The target is a bacterial DUF5655 domain-containing protein.

Target sequence: MADEFAKMGESLRAKTGKGLDEWVATARRAGIAGHMALVNHLKSEHGLGHGYANMIVHAANASSSLSQDDDALVQAAFDGAKAHWRPLYDRFAALVQGFGNDVELAPKKGYVSFRRKKQFALLMPSTKDRFDIGLALKGEAPTGKLELAGSWNAMVSHRIRINAGEEPGDDVTGWLRAAYDRAG

Starting minibinder sequence: SKKARNARAARIMLEGMLSNTNSMIAYTEKNARDSPDGQAMLAELFDVRAAARAAMELHRRRHGE

A model of the two together, with the target as the first chain:
């Protein structure tokens, strides 16, 4: 999406001083529901012509649709018998996103991948009784809760298993940080 | 994958924008082409169409059909 926004926005930037991504952000901050209401807002408050205002609102709606798809994947992973894992997921997701502004959260079917230049962690509500944290720590010796992934998942080198009712220790934070640092 | 989902969403957005823009051009040509407002509208819509076509070409080059 970003490359297409940049390409479409070349003439828009030349004429208005803002590219398409900047105008989409402006349109979203307005908080106006309804396609034509938002188009009219851009025309009246920002002096845009109808053609460009319509382009911007169309692009803003497409961007919101992608965010809704990501939210739906996360919701589906934590549905039914797995719903009780959601607070633990939220806690670790917030922790990991706090490591740096370059963390990409990539929801998948049944888990969430965390990436920099490459995947460094995944958070998976594997069963109603087990939550798995996958980590890219190739070469690290297993110790305590940190075990080799083995045949469990080919995309990571290590796993931490958290059983229902278990409170994870501070060592999990350290291993998540180490995986983040290595992915940079 | 997120890459594949993003690429599909971009293609759908560009196709929708081209379709909508072509409809607006046809409507404006039929109903308002002789007015200054209609001429200004057409000039912008032609710019939007050209930009969307260029973005579609970039998307096709990077992701295929």
């Amino acid at each position: 999406m970003a490359d297409e926004f940049a390409k479409m926005g070349e003439s828009l930037r030349a004429k208005t001083g803002k590219g398409l991504d900047e105008w989409v952000a402006t349109a979203r901050r307005a908080g106006i529901a309804g396609h034509m209401a938002l188009v009219n807002h851009l025309k009246s408050e920002h002096g845009l012509g109808h053609g460009y205002a319509n382009m911007i609102v169309h692009a803003a709606n497409a961007s919101s649709s992608l965010s809704q798809d990501d939210d739906a994947l996360v919701q589906a992973a934590f549905d039914g018998a797995k719903a009780h894992w959601r607070p633990l997921y939220d806690r670790f997701a917030a922790l990991v996103q706090g490591f740096g502004n370059d963390v990409e959260l990539a929801p998948k079917k049944g888990y969430v991948s965390f990436r920099r230049k490459k995947q460094f962690a995944l958070l998976m509500p594997s069963t109603k009784d087990r939550f798995d944290i996958g980590l890219a720590l190739k070469g690290e010796a297993p110790t305590g809760k940190l075990e080799l992934a083995g045949s469990w998942n080919a995309m990571v080198s290590h796993r931490i298993r958290i059983n229902a009712g278990e409170e994870p220790g501070d060592d999990v934070t350290g291993w998540l940080r180490a995986a983040y640092d290595r992915a940079g | 994958s997120k890459k594949a989902r993003n690429a599909r969403a971009a293609r759908i957005m560009l196709e929708g924008m081209l379709s909508n823009t072509n409809s607006m051009i046809a409507y404006t040509e039929k109903n308002a082409r002789d007015s200054p407002d209609g001429q200004a509208m057409l000039a912008e819509l032609f710019d939007v169409r050209a930009a969307a076509r260029a973005a579609m070409e970039l998307h096709r080059r990077r992701h295929g059909e």

All structures and outcomes here are computed predictions, not measurements, and real binding may differ.

## Variant 1: Ser1 and Arg5

Glutamine in place of the binder's Ser1, with histidine in place of Arg5, is predicted to impair binding. Arg5 forms a salt bridge with target Asp70, whereas the shorter, largely neutral histidine hydrogen-bonds to target Asp71, and Gln1 makes no lasting contact. Binder Lys2 also loses its bridge to Asp70, so poorer charge pairing there may contribute. The starting design is kept.

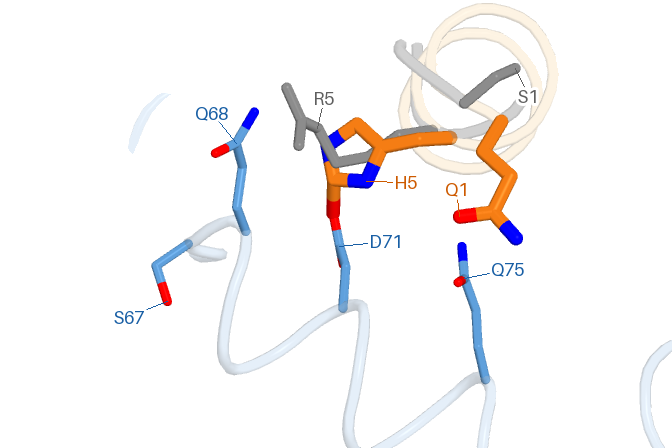
Gln1 and His5 (orange) and the old side chains (gray), overlaid on the new pose, with target Gln68, Asp71 and Gln75 (blue). These views use one predicted model apiece and draw its polar contacts as dashes; the discussion ignores those that don't recur across predictions.

## Variant 2: Ala10 and His63

With isoleucine in place of Ala10 and asparagine in place of His63, predicted binding is far weaker. Ala10 rests against target Met1 and Glu4, while His63 only grazes Glu4. The variant cannot be placed reliably on the target, and the old contacts do not reveal why.

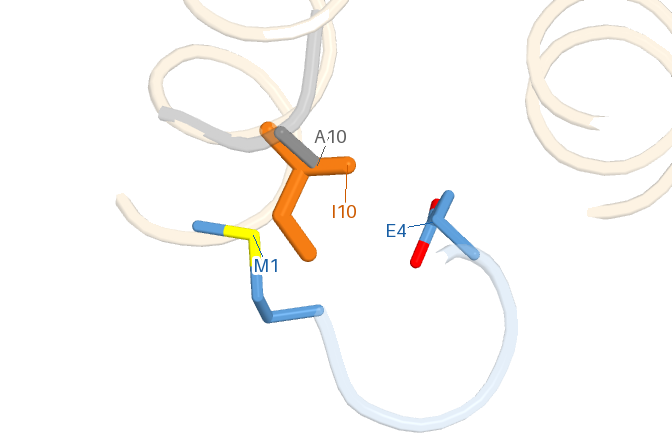
Isoleucine in place of Ala10, overlaid on the earlier pose beside target Met1 and Glu4.

## Variant 3: Met17 and Glu44

Serine in place of both Met17 and Glu44 is predicted to impair binding severely, leaving no dependable complex. Met17 lies against target Met8, Met55 and His58, and Glu44 hydrogen-bonds to the backbone of target His50, Gly51 and Tyr52. Serine is probably too short for either role, although the two effects cannot be separated.

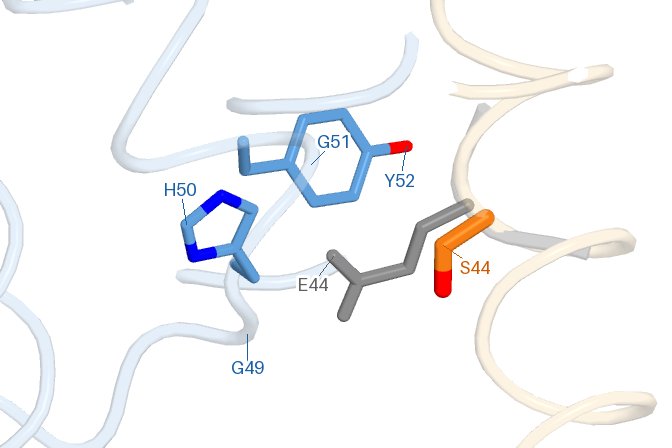
Serine in place of Glu44, overlaid on the earlier pose with target Gly49 to Tyr52.

## Variant 4: Asp47 and His63

A binder with valine in place of Asp47 and arginine in place of His63 is predicted to bind far more weakly. Valine can reproduce neither the aspartate's salt bridge to target Lys15 nor its hydrogen bond to target Tyr52. That loss may matter, but without a credible bound structure, Arg63 cannot be ruled out as a cause.

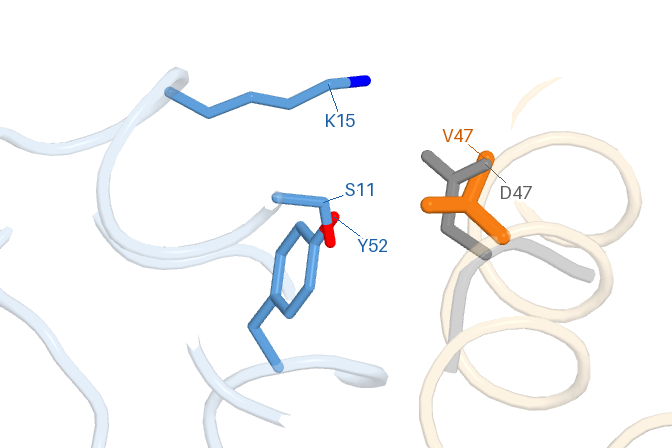
Valine in place of Asp47, overlaid on the earlier pose near target Ser11, Lys15 and Tyr52.

## Variant 5: Met17

Leucine in place of Met17 is predicted to improve binding. Leucine retains the packing against target Met55 and His58, although contact with target Met8 and hydrogen bonds to target His58 and Tyr52 drop out of this model. Being hydrophobic but less flexible than methionine, it may fill the site at a lower cost in mobility. Leu17 is carried forward.

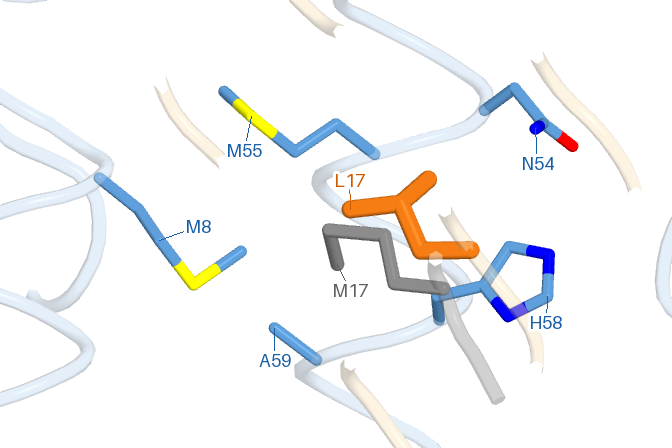
Leucine in place of Met17, among target Met8, Met55 and His58.

## Variant 6: Ala55 and Arg62

Predicted binding is much weaker with tyrosine in place of both Ala55 and Arg62, and no clear binding mode emerges. Ala55 fits against target Glu4, Lys7 and Met8, where an aromatic ring probably lacks room. Tyrosine also cannot replace the salt bridge from Arg62 to target Asp3, so either substitution could be responsible.

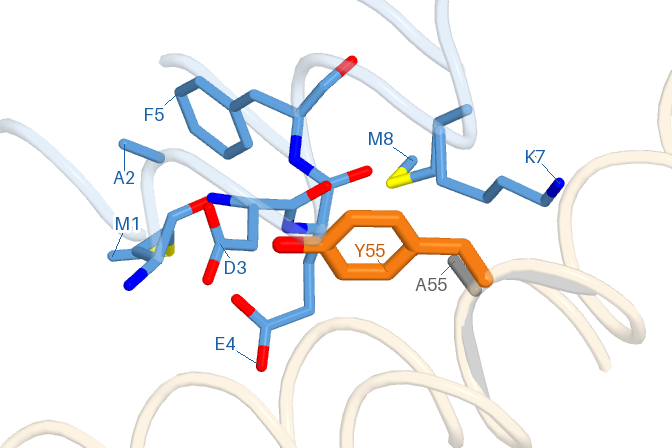
Tyrosine in place of Ala55, overlaid on the earlier pose with target Glu4, Lys7 and Met8.

## Variant 7: Lys2

With isoleucine in place of Lys2, the binder is predicted to bind more weakly. In the best design so far, Lys2 pairs with target Asp70 and Glu104 and hydrogen-bonds to the backbone of target Leu105. Isoleucine finds no steady partner, which suggests that this acidic patch suits a long, positive side chain.

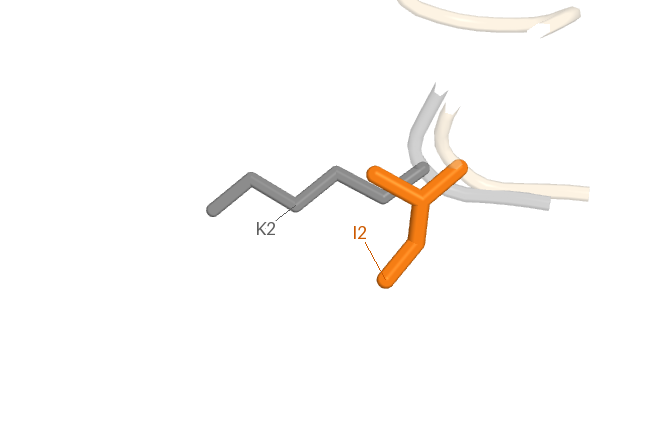
Isoleucine in place of Lys2, with the old binder overlaid on the new pose.

## Variant 8: Asn6 and Arg62

Lysine in place of both Asn6 and Arg62 leaves predicted binding essentially unchanged. Where Asn6 only brushes the target, Lys6 meets target Leu66 and pairs with target Glu104. Lys62 keeps the bridge to target Asp3 and adds one to Glu4. Exposed salt bridges may gain little because water competes for the charges. This variant is set aside.

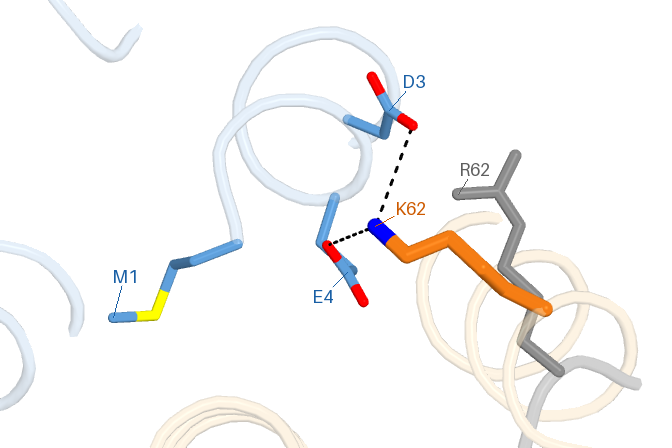
Lysine in place of Arg62, near target Met1, Asp3 and Glu4.

## Variant 9: Arg5 and Glu44

Glutamate in place of Arg5, with glutamine in place of Glu44, is predicted to impair binding greatly, and the binder's placement becomes uncertain. The first substitution puts a negative charge where arginine paired with target Asp70. The second preserves size but removes charge, which may weaken the hydrogen bonds to the target backbone at His50 to Tyr52.

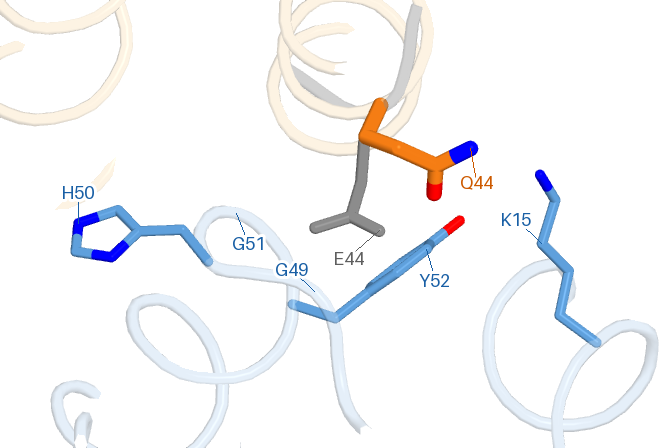
Glutamine in place of Glu44, overlaid on the earlier pose with target Lys15 and Gly49 to Tyr52.

## Variant 10: Ala9 and Ile12

With isoleucine in place of Ala9 and aspartate in place of Ile12, the binder is predicted to bind more tightly. Ala9 reaches only target Leu66, while the larger isoleucine also covers Ala62 and Ser65. Binder Arg5 trades its bridge to target Asp70 for a hydrogen bond to the Ser65 backbone. Position 12 has no steady target contact before or after, so broader packing is a plausible explanation, though neither substitution is tested alone. Both are carried forward.

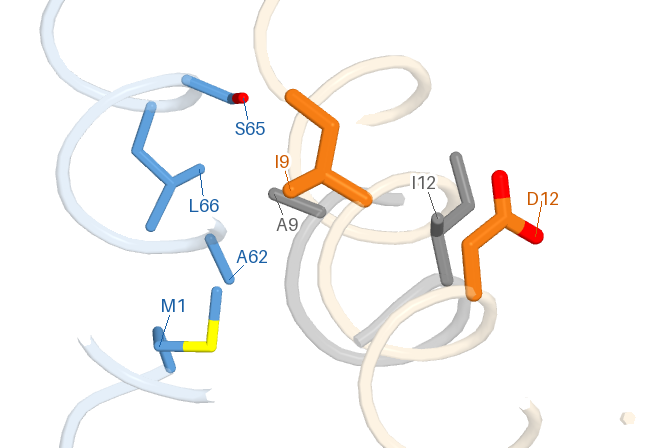
Isoleucine in place of Ala9 and aspartate in place of Ile12, with target Ala62, Ser65 and Leu66.

## Variant 11: Glu44

Isoleucine in place of Glu44 makes predicted binding far weaker, with no reliable complex. Glu44 meets the target backbone at His50 to Tyr52, where a helix begins. A helix's first turn exposes amide groups that a carboxylate can cap and a hydrocarbon cannot. This single substitution suggests that the cap anchors the interface.

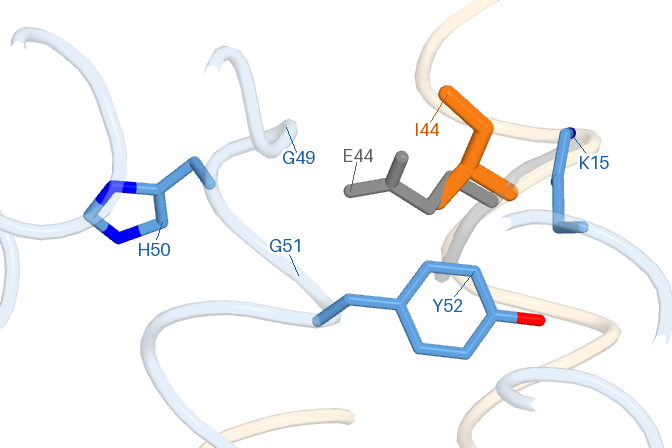
Isoleucine in place of Glu44, overlaid on the earlier pose with target Gly49 to Tyr52.

## Variant 12: Gly16 and Glu44

Threonine in place of Gly16, with methionine in place of Glu44, is predicted to impair binding sharply. No convincing bound arrangement remains. Methionine has the reach of glutamate but lacks its carboxylate, so the cap is presumably lost. Gly16 only skims target His58, and threonine's share in the result is unknown.

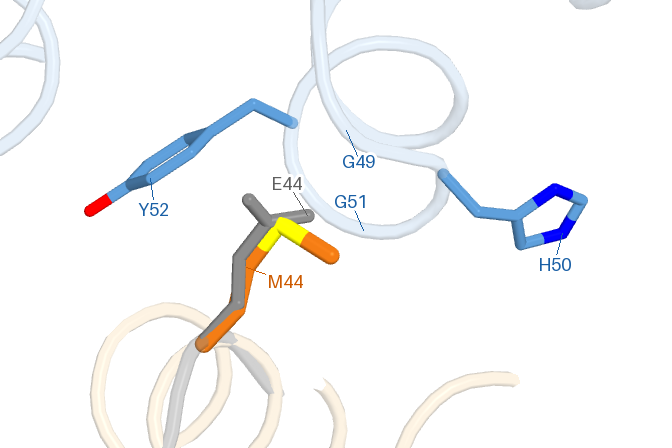
Methionine in place of Glu44, overlaid on the earlier pose with target Gly49 to Tyr52.

## Variant 13: Met13 and Leu17

Predicted binding is far weaker with glycine in place of Met13 and asparagine in place of Leu17, and the complex is poorly defined. In the best design so far, these two residues together cover target Phe5, Met8, Met55, His58, Ala59 and Ala62. Removing one side chain and making the other polar probably leaves this largely hydrophobic surface unfilled. Glycine may also loosen the binder's helix.

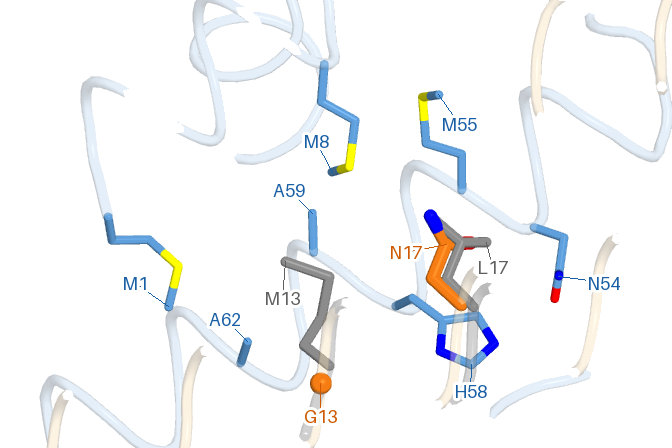
Gly13 and Asn17 substitutions, overlaid on the earlier pose with target Met8, Met55 and His58.

## Variant 14: Ile9 and Leu58

A variant with methionine in place of Ile9 and glycine in place of Leu58 is predicted to bind much more weakly. Methionine keeps contact with target Leu66 but gives up Ala62 and Ser65, while glycine loses the leucine's contact with target Asp3. Both binder helices thus lose packing at the substituted sites, which small gains elsewhere apparently fail to offset.

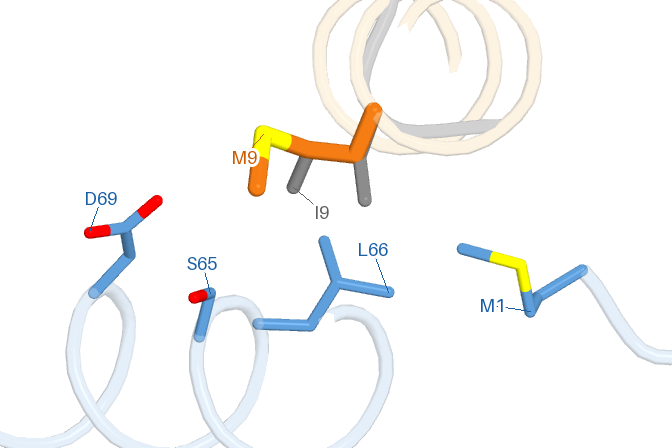
Methionine in place of Ile9 near target Ser65 and Leu66, with the old binder overlaid on the new pose.

## Variant 15: Val48

Isoleucine in place of Val48 is predicted to impair binding severely. Valine nestles against target Gly51, Tyr52 and Met55. Isoleucine adds just one methylene group, yet the binder can no longer be positioned with confidence, suggesting that this site has no room to spare.

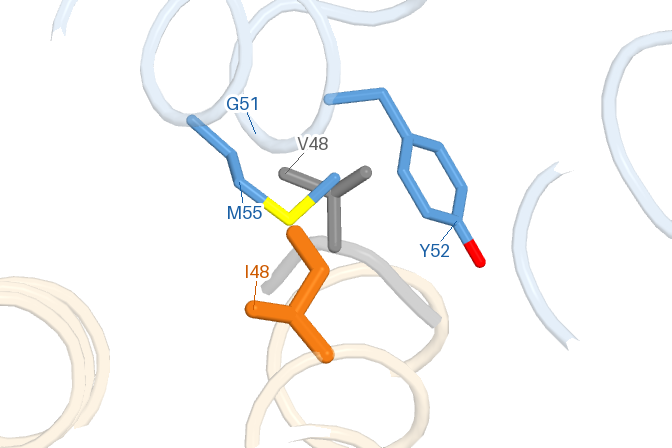
Isoleucine in place of Val48, with target Gly51, Tyr52 and Met55.

## Variant 16: Gly16 and Leu17

With threonine in place of Gly16 and histidine in place of Leu17, predicted binding is much weaker. Histidine still meets target Met55 and His58 but misses Met8, and its polar ring may suit the methionines poorly. Threonine, like glycine, hardly reaches target His58, although it could also contribute to the loss.

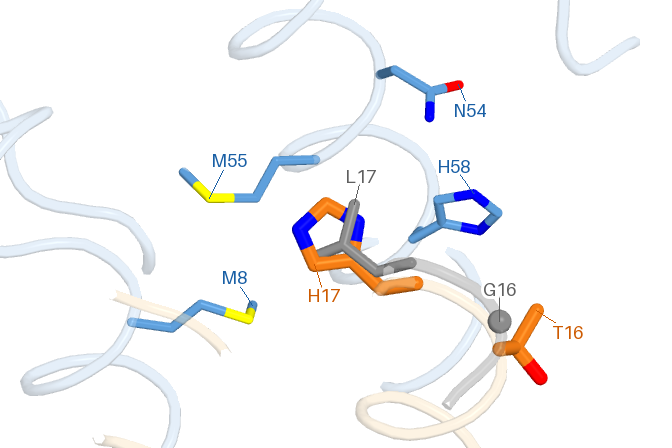
Thr16 and His17 substitutions, with target Met8, Asn54, Met55 and His58.

## Variant 17: Ala10 and Arg62

Isoleucine in place of Ala10, with lysine in place of Arg62, is predicted to improve binding. Position 10 shifts from target Met1 to Glu4 and Leu66, and Lys62 pairs with both target Asp3 and Glu4, where arginine paired only with Asp3. Each substitution appeared earlier in a variant that brought no gain (2 and 8), so their value seems to depend on the surrounding sequence. Both are carried forward.

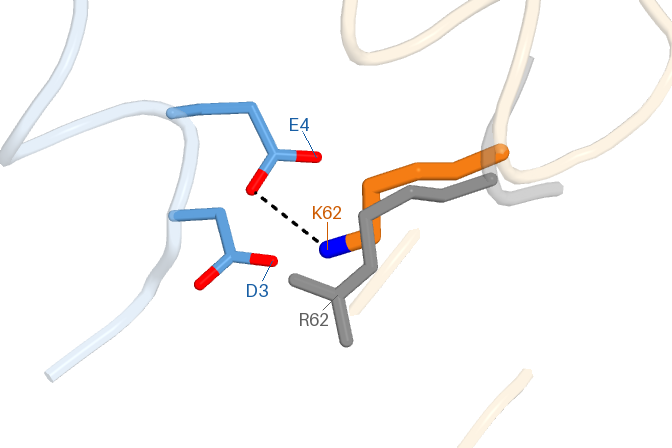
Lysine in place of Arg62, beside target Asp3 and Glu4.

## Variant 18: Ile9 and Glu44

With tryptophan in place of Ile9 and asparagine in place of Glu44, the binder is predicted to bind far more weakly and has no trustworthy placement. Tryptophan may be too bulky for the isoleucine's site on target Ala62, Ser65 and Leu66. Asparagine, shorter than glutamate and neutral, may lose the hydrogen bond to the backbone of target Gly51.

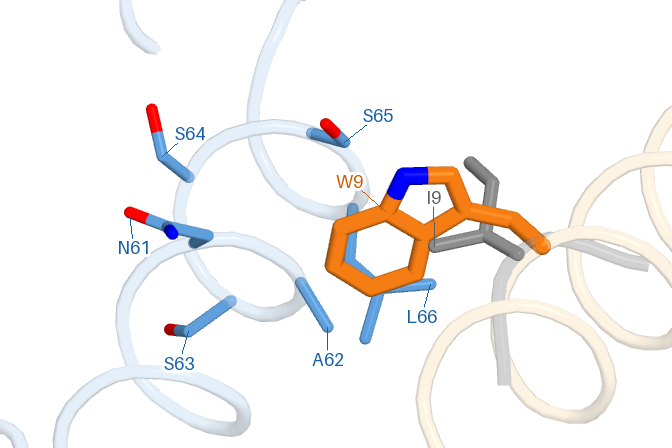
Tryptophan in place of Ile9, overlaid on the earlier pose with target Asn61 to Leu66.

## What the predictions favor

The best design overall is variant 17, which carries Ile9, Ile10, Asp12, Leu17 and Lys62 and is predicted to bind far more tightly than the start.

Final sequence: SKKARNARIIRDMLEGLLSNTNSMIAYTEKNARDSPDGQAMLAELFDVRAAARAAMELHRRKHGE

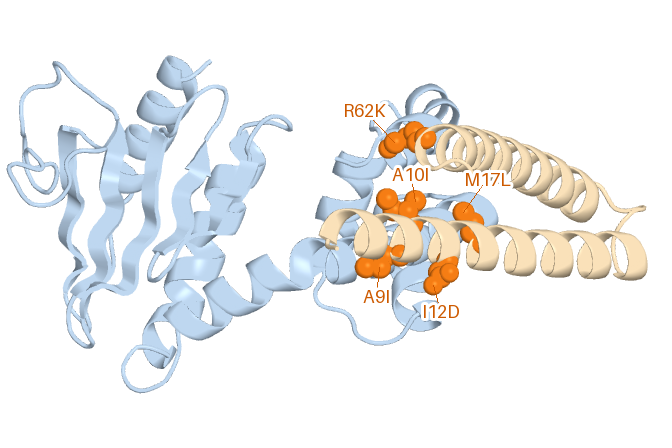
The final complex, with the target pale blue, the binder pale orange and side chains that differ from the start as orange spheres.

On the binder's first helix, the predictions favor hydrophobic side chains. Met13 and Leu17 cover the surface around target Met8, Met55 and His58, and Ile9 and Ile10 extend that packing to target Leu66. Among the gains, only that of Leu17 is isolated by a single substitution.

On the second helix, they favor glutamate at position 44, facing the start of the target helix around Gly51, and valine at the seemingly tight position 48. Paired substitutions give less direct support for a small residue at 55, leucine at 58, aspartate at 47 opposite target Lys15, and a positive charge at 62 opposite target Asp3 and Glu4.

The clearest changes to avoid are replacing Glu44 and enlarging Val48, since each alone greatly weakens predicted binding. Polar residues at binder position 17, glycine at 13 or 58, and aromatic rings at 9 or 55 also warrant caution, as they appear only in variants predicted to bind far more weakly.